Q: The target is a bacterial 8-oxo-dGTP diphosphatase: MNDLANTGKRLLLVAACALVDTDGRVLLAQRPEGKQFAGLWEFPGGKVEPGETPEQCIIRELHEEIGIETDIPCLAPLTFASHSYDDFHLLMPLFVCRRFRGIAQPREGQALKWVRPREMRDYPMPPADAPLIPFLIDLL

The starting binder is an antibody Fv, numbered sequentially along each chain: VH: EVKLQESGPSLVKPSQTLSLTCSVTGDIDWDFVLSWIRQFPGNRLEYMGFVTIGGKTNYNPSLKSRISITRDTSKNQYYLDLNSVTTEDTAVYYCANGPKGYWGQGTTVTVSS VL: DIELTQSPATLSVTPGNSVSISCRASQSLLKNGQNNQLFWYQQKSHESPRLLIKYATTLVSGIPSRFSGSGSGTDFTLSINSVETEDLAVYFCQQTLQLPFTFGGGTKLEIK

Predicted starting complex, target first:
């Protein structure tokens, strides 16, 4: 537990991944109804669990959420999001992955779409994810 | 794991406000959503609404003028207020996180003079 | 609101036989052409609902493999292969495509 005594907020670590296909498109996942930010588009990922590195989290989450297989050396760190919510502060490293196996399938109620980097701004995203778009546009 | 438990009065008079508390224990993340669902005599289930950990709410339109769902994150508690109740609001009330399959045990509320 | 119509309302079965419970939606629950926003629950007497199947076909961890879900669009089925006496319950479907997340009226499974 890493509480900040002055603020009362805990730090939450969520890892996210920009999957990039051979055409240079990035996979976005639309959050299902009944969740925070329902209908908004995000990078696949999830909460880093105890005993896990962010890379291990990405491997697990890509498999669980969309059935994609990859390896730790294929995950390149790009940037991170740092965002305060009422109850916690989110730190979200974003990895880029160009080498993976399988076809993305929505296993957890999300909608999936492969989007050109310059078109990602047309997709409404959560406050933590949206600022990451320029980094991907610059890279890709 | 996450556990949910409802509490509040079992009897409320017509025209009063029904107020219930859901106490949540366990480690929740930023994606946690707390729903209120009620079950009428005869088994019919009605989704009432939800609140996110960030405080966003969405209510069943049939209840929109009467319902309020709020939270106190320091106590890890979530609240249901239903105004101007009638005998038709008699039901078992559950708090739940449906996608994960977590439901409280339910609390029976009778609206009667 | 999306209506869910379950049939039959009551179903009696001898242990060891198989049953199917139908849930029909007033509009397609297939989101973005990719997945069906339908859940199945079991509720035993004096208990809260228990999640069995998510997204029409995915069996929840810890649920016996005799339970399965099928269907797409507007027509969905919960199947129980080789019913056991512990399966006595009311079964509900729920849609999560759009708020309010409505439920079916329930199907009571009775054991002969």
């Amino acid at each position: 537990m890493n509480d900040l005594a002055n603020t009362g907020k805990r730090l939450l670590l969520v890892a996210a991944c920009a999957l990039v296909d051979t055409d240079g498109r990035v996979l976005l996942a639309q959050r299902p109804e009944g969740k925070q930010f329902a209908g908004l588009w995000e990078f696949p990922g999830g909460k880093v669990e105890p005993g896990e590195t962010p890379e291990q989290c990405i491997i697990r989450e890509l498999h669980e959420e969309i059935g994609i297989e990859t390896d730790i050396p294929c995950l390149a760190p790009l940037t991170f999001a740092s965002h305060s919510y009422d109850d916690f502060h989110l730190l979200m490293p974003l990895f880029v992955c160009r080498r993976f196996r399988g076809i993305a399938q929505p296993r957890e109620g999300q909608a999936l779409k492969w989007v050109r980097p310059r078109e990602m701004r047309d997709y409404p995203m959560p406050p933590a994810d949206a600022p990451l778009i320029p980094f991907l546009i610059d890279l890709l | 794991e996450v556990k949910l438990q409802e509490s509040g009065p079992s009897l409320v008079k017509p025209s009063q406000t029904l107020s219930l508390t859901c106490s949540v224990t366990g480690d929740i993340d930023w994606d946690f959503v707390l729903s209120w669902i009620r079950q009428f005599p005869g088994n019919r289930l009605e989704y009432m609404g939800f609140v996110t950990i960030g405080g966003k709410t969405n209510y069943n339109p049939s209840l929109k003028s009467r319902i309020s769902i709020t939270r106190d994150t320091s106590k890890n508690q979530y609240y249901l207020d239903l105004n101007s109740v009638t005998t038709e609001d008699t039901a078992v009330y559950y708090c739940a996180n449906g996608p994960k399959g977590y439901w409280g045990q339910g609390t029976t509320v009778t609206v009667s003079s | 609101d999306i209506e869910l119509t379950q049939s039959p309302a009551t179903l009696s079965v001898t242990p060891g036989n198989s049953v199917s419970i139908s849930c029909r939606a007033s509009q397609s629950l297939l989101k973005n052409g990719q997945n069906n926003q339908l859940f199945w629950y079991q509720q035993k007497s004096h208990e809260s609902p228990r999640l069995l199947i998510k997204y029409a076909t995915t069996l929840v961890s810890g649920i016996p493999s005799r339970f399965s879900g099928s269907g797409s669009g507007t027509d969905f089925t919960l199947s129980i292969n080789s019913v056991e006496t512990e399966d006595l319950a009311v079964y509900f479907c729920q849609q999560t495509l759009q708020l309010p997340f409505t439920f079916g009226g329930g199907t009571k499974l009775e054991i002969k």

How does it sit?

A: Every structure and outcome here is computed, and none is measured. VH Trp30 lies against target Leu12, Arg31, Phe37 and Phe88. VH Asp31 forms salt bridges with target Arg31 and Lys35, and VH Asp27 with target Lys47. VL CDR-L1 and CDR-L2 follow the target from Glu108 to Leu112, hydrogen bonding to its backbone.

Q: Is VH Trp30Tyr + VL Asn35Thr an improvement over this parent?

A: No, it's predicted to be on par, so the parent stays. The smaller VH ring keeps target Phe88 and trades its other partners for Val14 and Leu90. The VL threonine hydrogen bonds to the backbone of target Gly109 instead of Gln110.

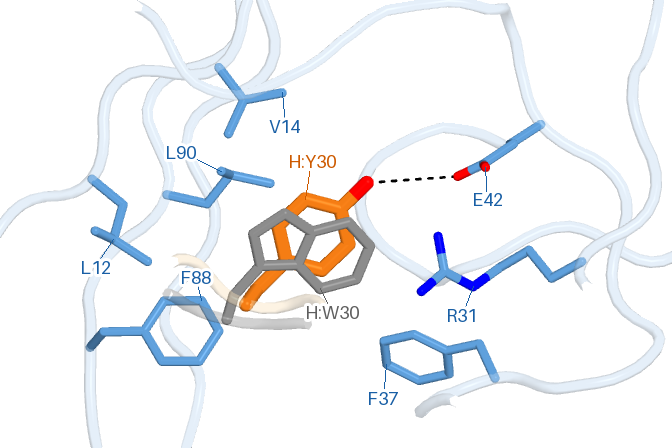
VH Trp30Tyr, with the old side chain gray, the new one orange and target residues including Leu12, Val14, Phe37 and Phe88 blue. Dashes in these pictures mark polar contacts in a single prediction; some don't hold up in repeat predictions, and the text doesn't count them.

Q: Consider VH Gly54Leu. Does it raise, lower or preserve binding?

A: It raises predicted binding greatly, and this becomes the parent. Glycine in CDR-H2 offers a backbone hydrogen bond to target Gln36, whereas leucine nestles against Gln36, Phe37, Tyr85 and Phe88. Covering that aromatic patch with a nonpolar side chain probably explains the gain.

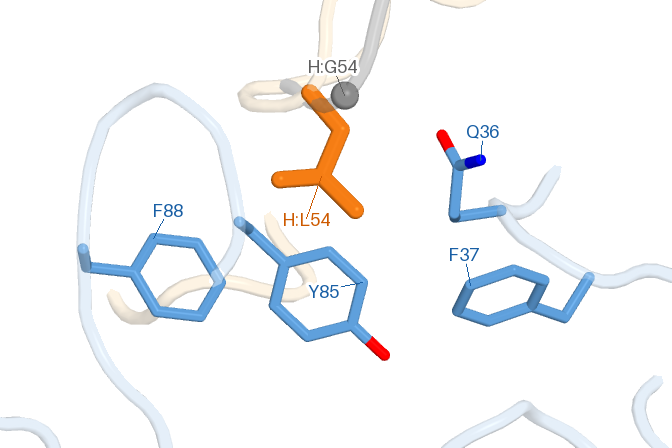
VH Gly54Leu with target Gln36, Phe37, Tyr85 and Phe88.

Q: True or false: VH Asp31Tyr would boost affinity.

A: False; predicted affinity drops sharply. The variant has no reliable placement on the target, so its contacts are unknown. A bulky, neutral ring in CDR-H1 presumably cannot replace the salt bridges to target Arg31 and Lys35.

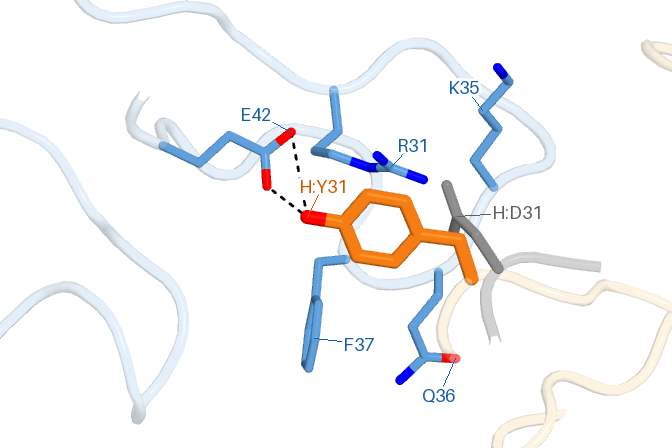
VH Asp31Tyr with target Arg31, Lys35, Gln36 and Phe37.

Q: What happens to binding with VL Tyr55Asn + VL Phe101Trp?

A: It's expected to go down. In CDR-L2, tyrosine rests against target Glu108 and Gly109 and bonds to the Glu108 backbone, while asparagine only bonds to the Arg107 backbone. In CDR-L3, tryptophan keeps target Gly34 but loses Glu33. Either loss could be responsible.

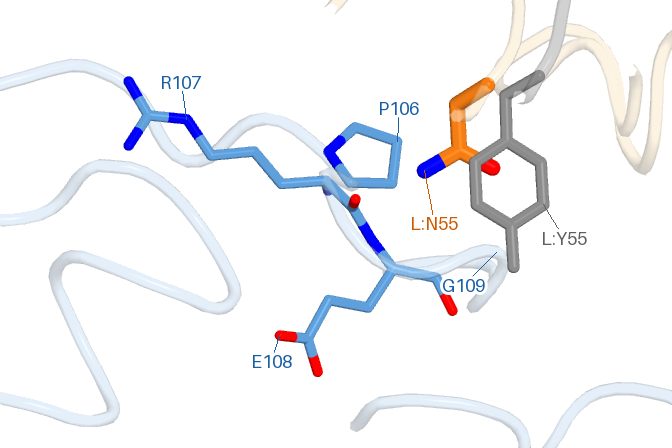
VL Tyr55Asn with target Pro106 through Gly109.

Q: What's the effect of VH Leu54Asp + VL Phe101Leu?

A: Strongly negative, by prediction, with no dependable bound structure. Putting a charge beside the target's aromatic patch is a plausible cause, but so is removing the VL ring from target Glu33 and Gly34.

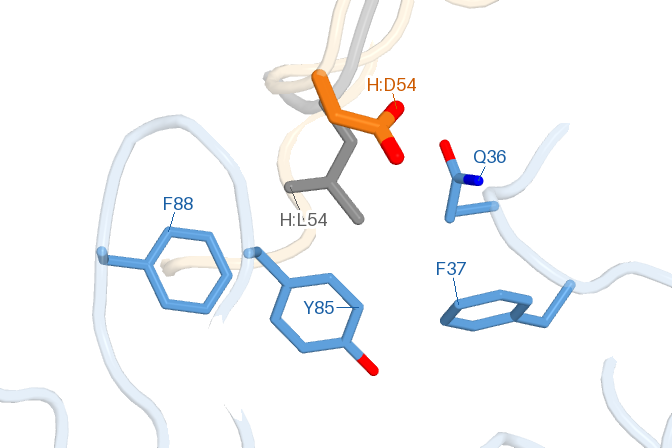
VH Leu54Asp, laid onto the parent's pose, with target Gln36, Phe37, Tyr85 and Phe88.

Q: Is VH Ile53Leu an improvement over the parent?

A: No, it's computed to be level and isn't kept. The CDR-H2 isoleucine grazes target Asp87, while leucine settles against Phe88. Elsewhere, VL Asn32 loses a hydrogen bond to target Gln30, perhaps offsetting that.

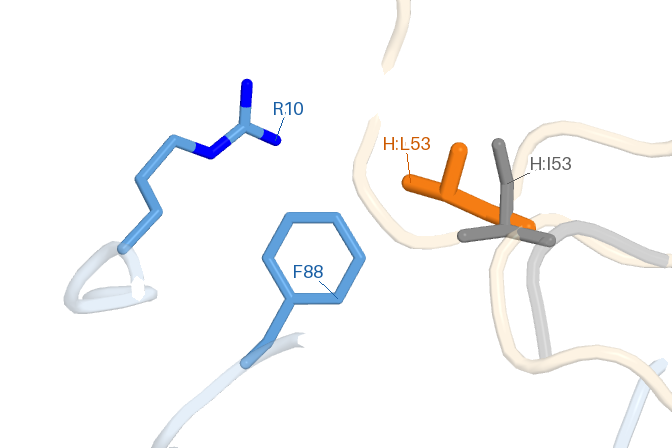
VH Ile53Leu with target Arg10 and Phe88.

Q: Does VL Tyr55Arg + VL Leu99Lys raise, lower or preserve binding?

A: It lowers predicted binding. The CDR-L3 lysine gains a salt bridge to target Glu33, which leucine only brushes. Arginine still meets target Glu108, but loses Gly109 and moves its backbone bond to Arg107. The new charge pair apparently doesn't cover the cost of these changes.

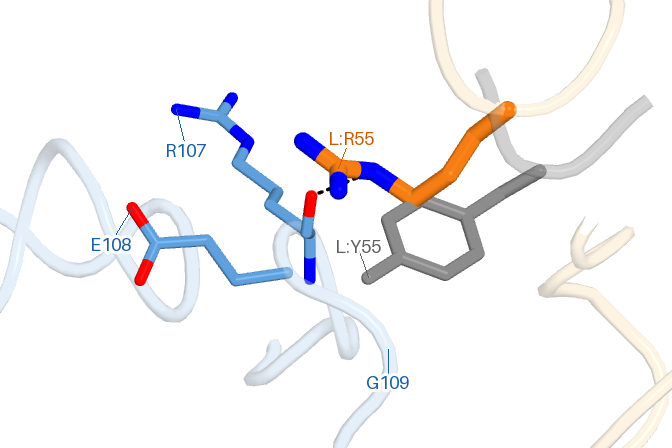
VL Tyr55Arg with target Arg107, Glu108 and Gly109.

Q: True or false: VH Val33Ile + VH Leu54Arg would boost affinity.

A: False; modelled affinity falls steeply, and no trustworthy pose emerges. Arginine may suit the aromatic patch poorly, or isoleucine may crowd target Lys35, where the CDR-H1 valine rests. This trial can't separate the two.

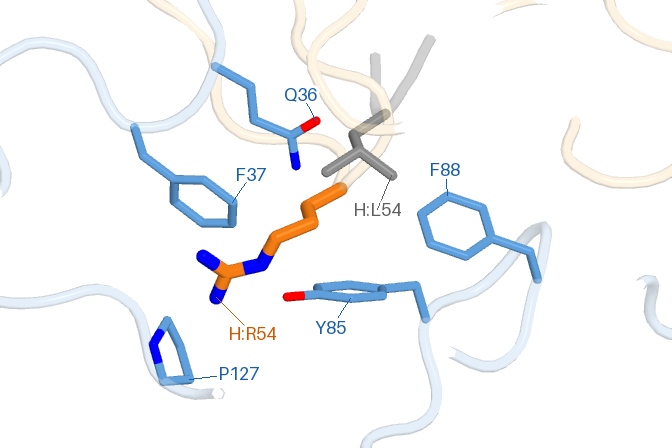
VH Leu54Arg with target Gln36, Phe37, Tyr85 and Phe88.

Q: What happens to binding with VL Asn35Val?

A: It's expected to stay put, and the parent stands. This CDR-L1 position gives up its hydrogen bond to the target Gln110 backbone, keeps Gly109 and picks up Pro106. Nonpolar contact seems a fair exchange for that bond.

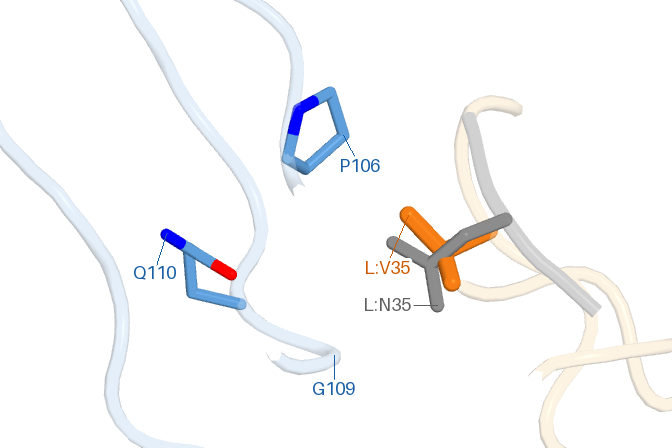
VL Asn35Val with target Pro106, Gly109 and Gln110.

Q: What's the effect of VL Lys31Val?

A: Negative, by prediction. The long CDR-L1 lysine skims target Gln30 through Glu33 and Gly109, whereas valine just grazes Ala111. A short, branched side chain may lack the reach needed here.

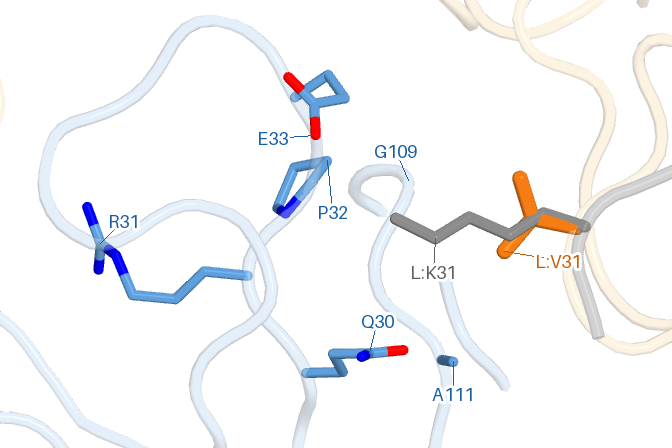
VL Lys31Val with target Gln30 through Glu33, Gly109 and Ala111.

Q: Is VH Asp27Val + VL Tyr55Phe an improvement?

A: No, it's predicted to match the parent, which stays. Valine loses the salt bridge to target Lys47, but also removes a negative charge near Glu49, so the effects may cancel. Phenylalanine loses the backbone hydrogen bond yet still covers target Glu108 and Gly109, suggesting that the ring matters more than the hydroxyl.

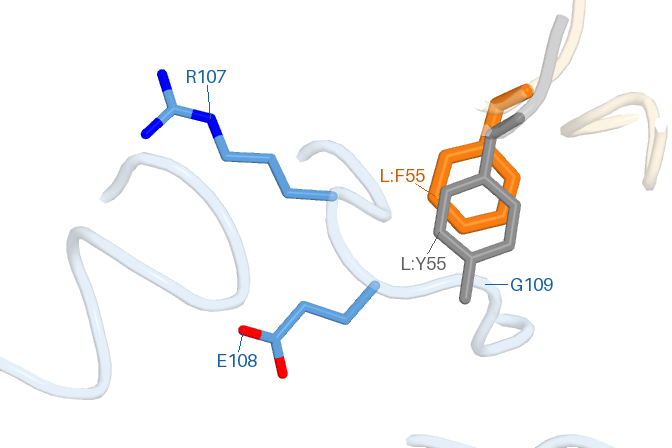
VL Tyr55Phe with target Arg107, Glu108 and Gly109.

Q: Consider VH Ile28Glu. Does it raise, lower or preserve binding?

A: It preserves computed binding and isn't carried forward. Either residue at this CDR-H1 position scarcely reaches target Lys47, so the side chain probably contributes little.

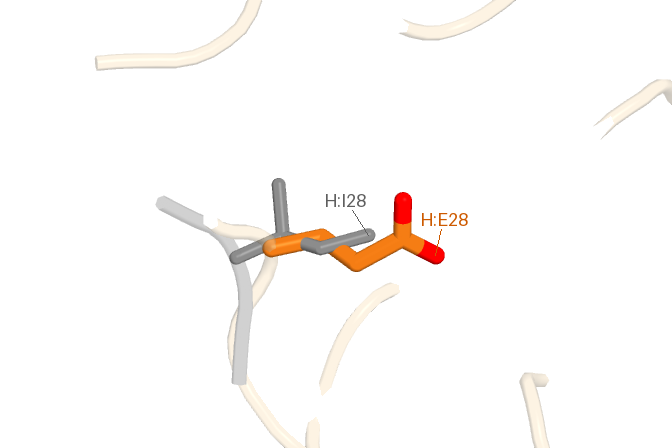
VH Ile28Glu, with no target residue near enough to draw.

Q: True or false: VL Lys31Phe + VL Leu97Asn would boost affinity.

A: True, predicted affinity goes up, and both changes enter the parent. Where lysine makes glancing contact, phenylalanine fits against target Gln30, Arg31, Pro32, Gln110 and Ala111. Nearby, VL Gln34 gains contact with target Ala111 and Leu112. VL residue 97 only brushes target Glu33 either way. The contacts point to the ring, though no trial isolates it.

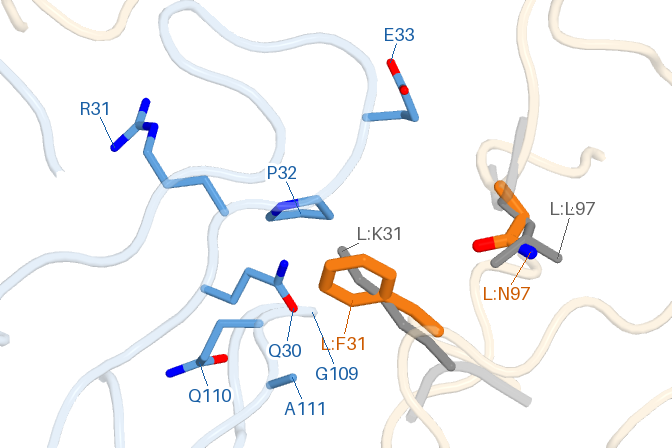
VL Lys31Phe + VL Leu97Asn with target Gln30 through Glu33 and Gly109 through Ala111.

Q: What happens to binding with VH Leu54Asp alone?

A: It's expected to go down. Aspartate loses target Tyr85 and Phe88 and hardly meets Gln36 and Phe37. The salt bridge from VH Asp31 to target Lys35 also goes, as does the hydrogen bond from VH Thr52 to target Gln36. This supports a preference for a nonpolar side chain here.

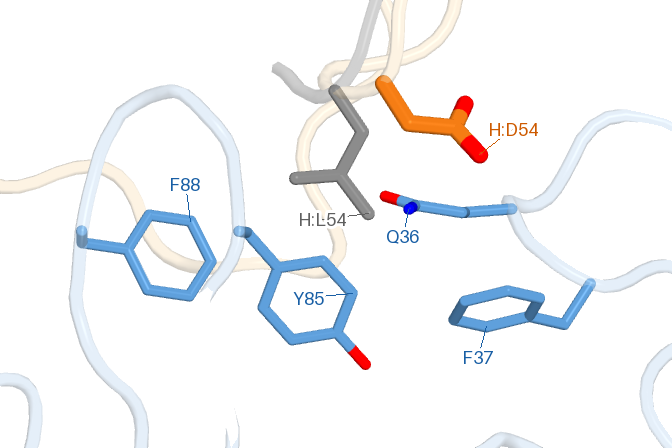
VH Leu54Asp with target Gln36, Phe37, Tyr85 and Phe88.

Q: What's the effect of VL Phe31Val + VL Tyr55Ser?

A: Strongly negative in the prediction. Valine holds none of phenylalanine's contacts, and serine lets go of target Glu108 and merely skims Gly109. Both look too small to replace the rings, though their shares of the loss are unknown.

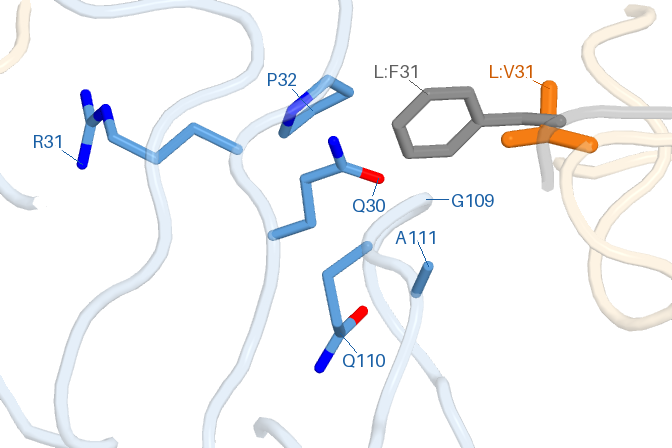
VL Phe31Val with target Gln30, Arg31, Pro32, Gln110 and Ala111.

Q: Is VH Ile28Trp + VL Phe31His an improvement?

A: No, it's a predicted step backward. Tryptophan keeps a backbone hydrogen bond to target Lys47 and adds contact with Arg10. Histidine retains most of phenylalanine's partners but loses target Arg31, and VL Asn35 loses its bond to the target Gln110 backbone. The smaller, more polar ring may fit less well, but tryptophan could also contribute.

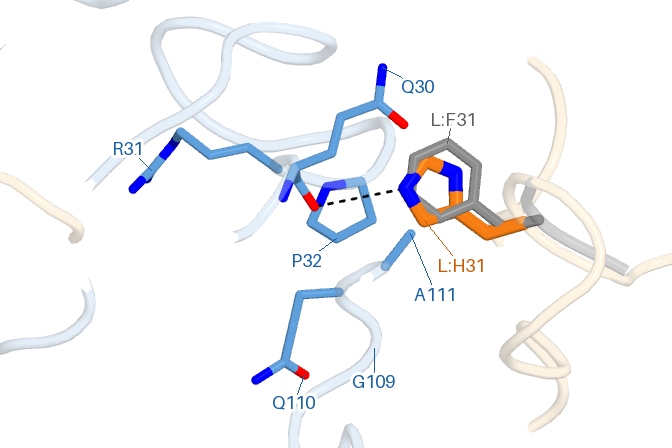
VL Phe31His with target Gln30, Arg31, Pro32, Gln110 and Ala111.

Q: Which design is best overall?

A: The one carrying VH Gly54Leu + VL Lys31Phe + VL Leu97Asn, predicted to bind far better than the start, with a confidently modelled interface: VH: EVKLQESGPSLVKPSQTLSLTCSVTGDIDWDFVLSWIRQFPGNRLEYMGFVTILGKTNYNPSLKSRISITRDTSKNQYYLDLNSVTTEDTAVYYCANGPKGYWGQGTTVTVSS VL: DIELTQSPATLSVTPGNSVSISCRASQSLLFNGQNNQLFWYQQKSHESPRLLIKYATTLVSGIPSRFSGSGSGTDFTLSINSVETEDLAVYFCQQTNQLPFTFGGGTKLEIK

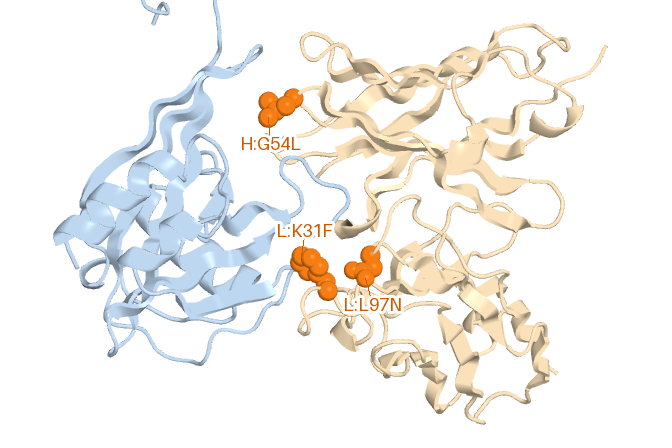
The whole final complex, with the target pale blue, the binder pale orange and side chains that differ from the start as orange spheres.

Q: What does this target want from a binder?

A: The predictions favor a nonpolar side chain, here leucine, at VH 54 against target Phe37, Tyr85 and Phe88, alongside a ring at VH 30. They favor aspartate at VH 31, paired with target Arg31 and Lys35. They also favor phenylalanine at VL 31, between target Gln30 to Pro32 and Gln110 to Ala111, and a ring at VL 55 over target Glu108 and Gly109, although that evidence comes mostly from paired changes.

VH 28, VH 53 and VL 35 tolerate the single changes tried. The predictions argue against charge at VH 54, losing the acid at VH 31, small side chains at VL 31 and losing the ring at VL 55.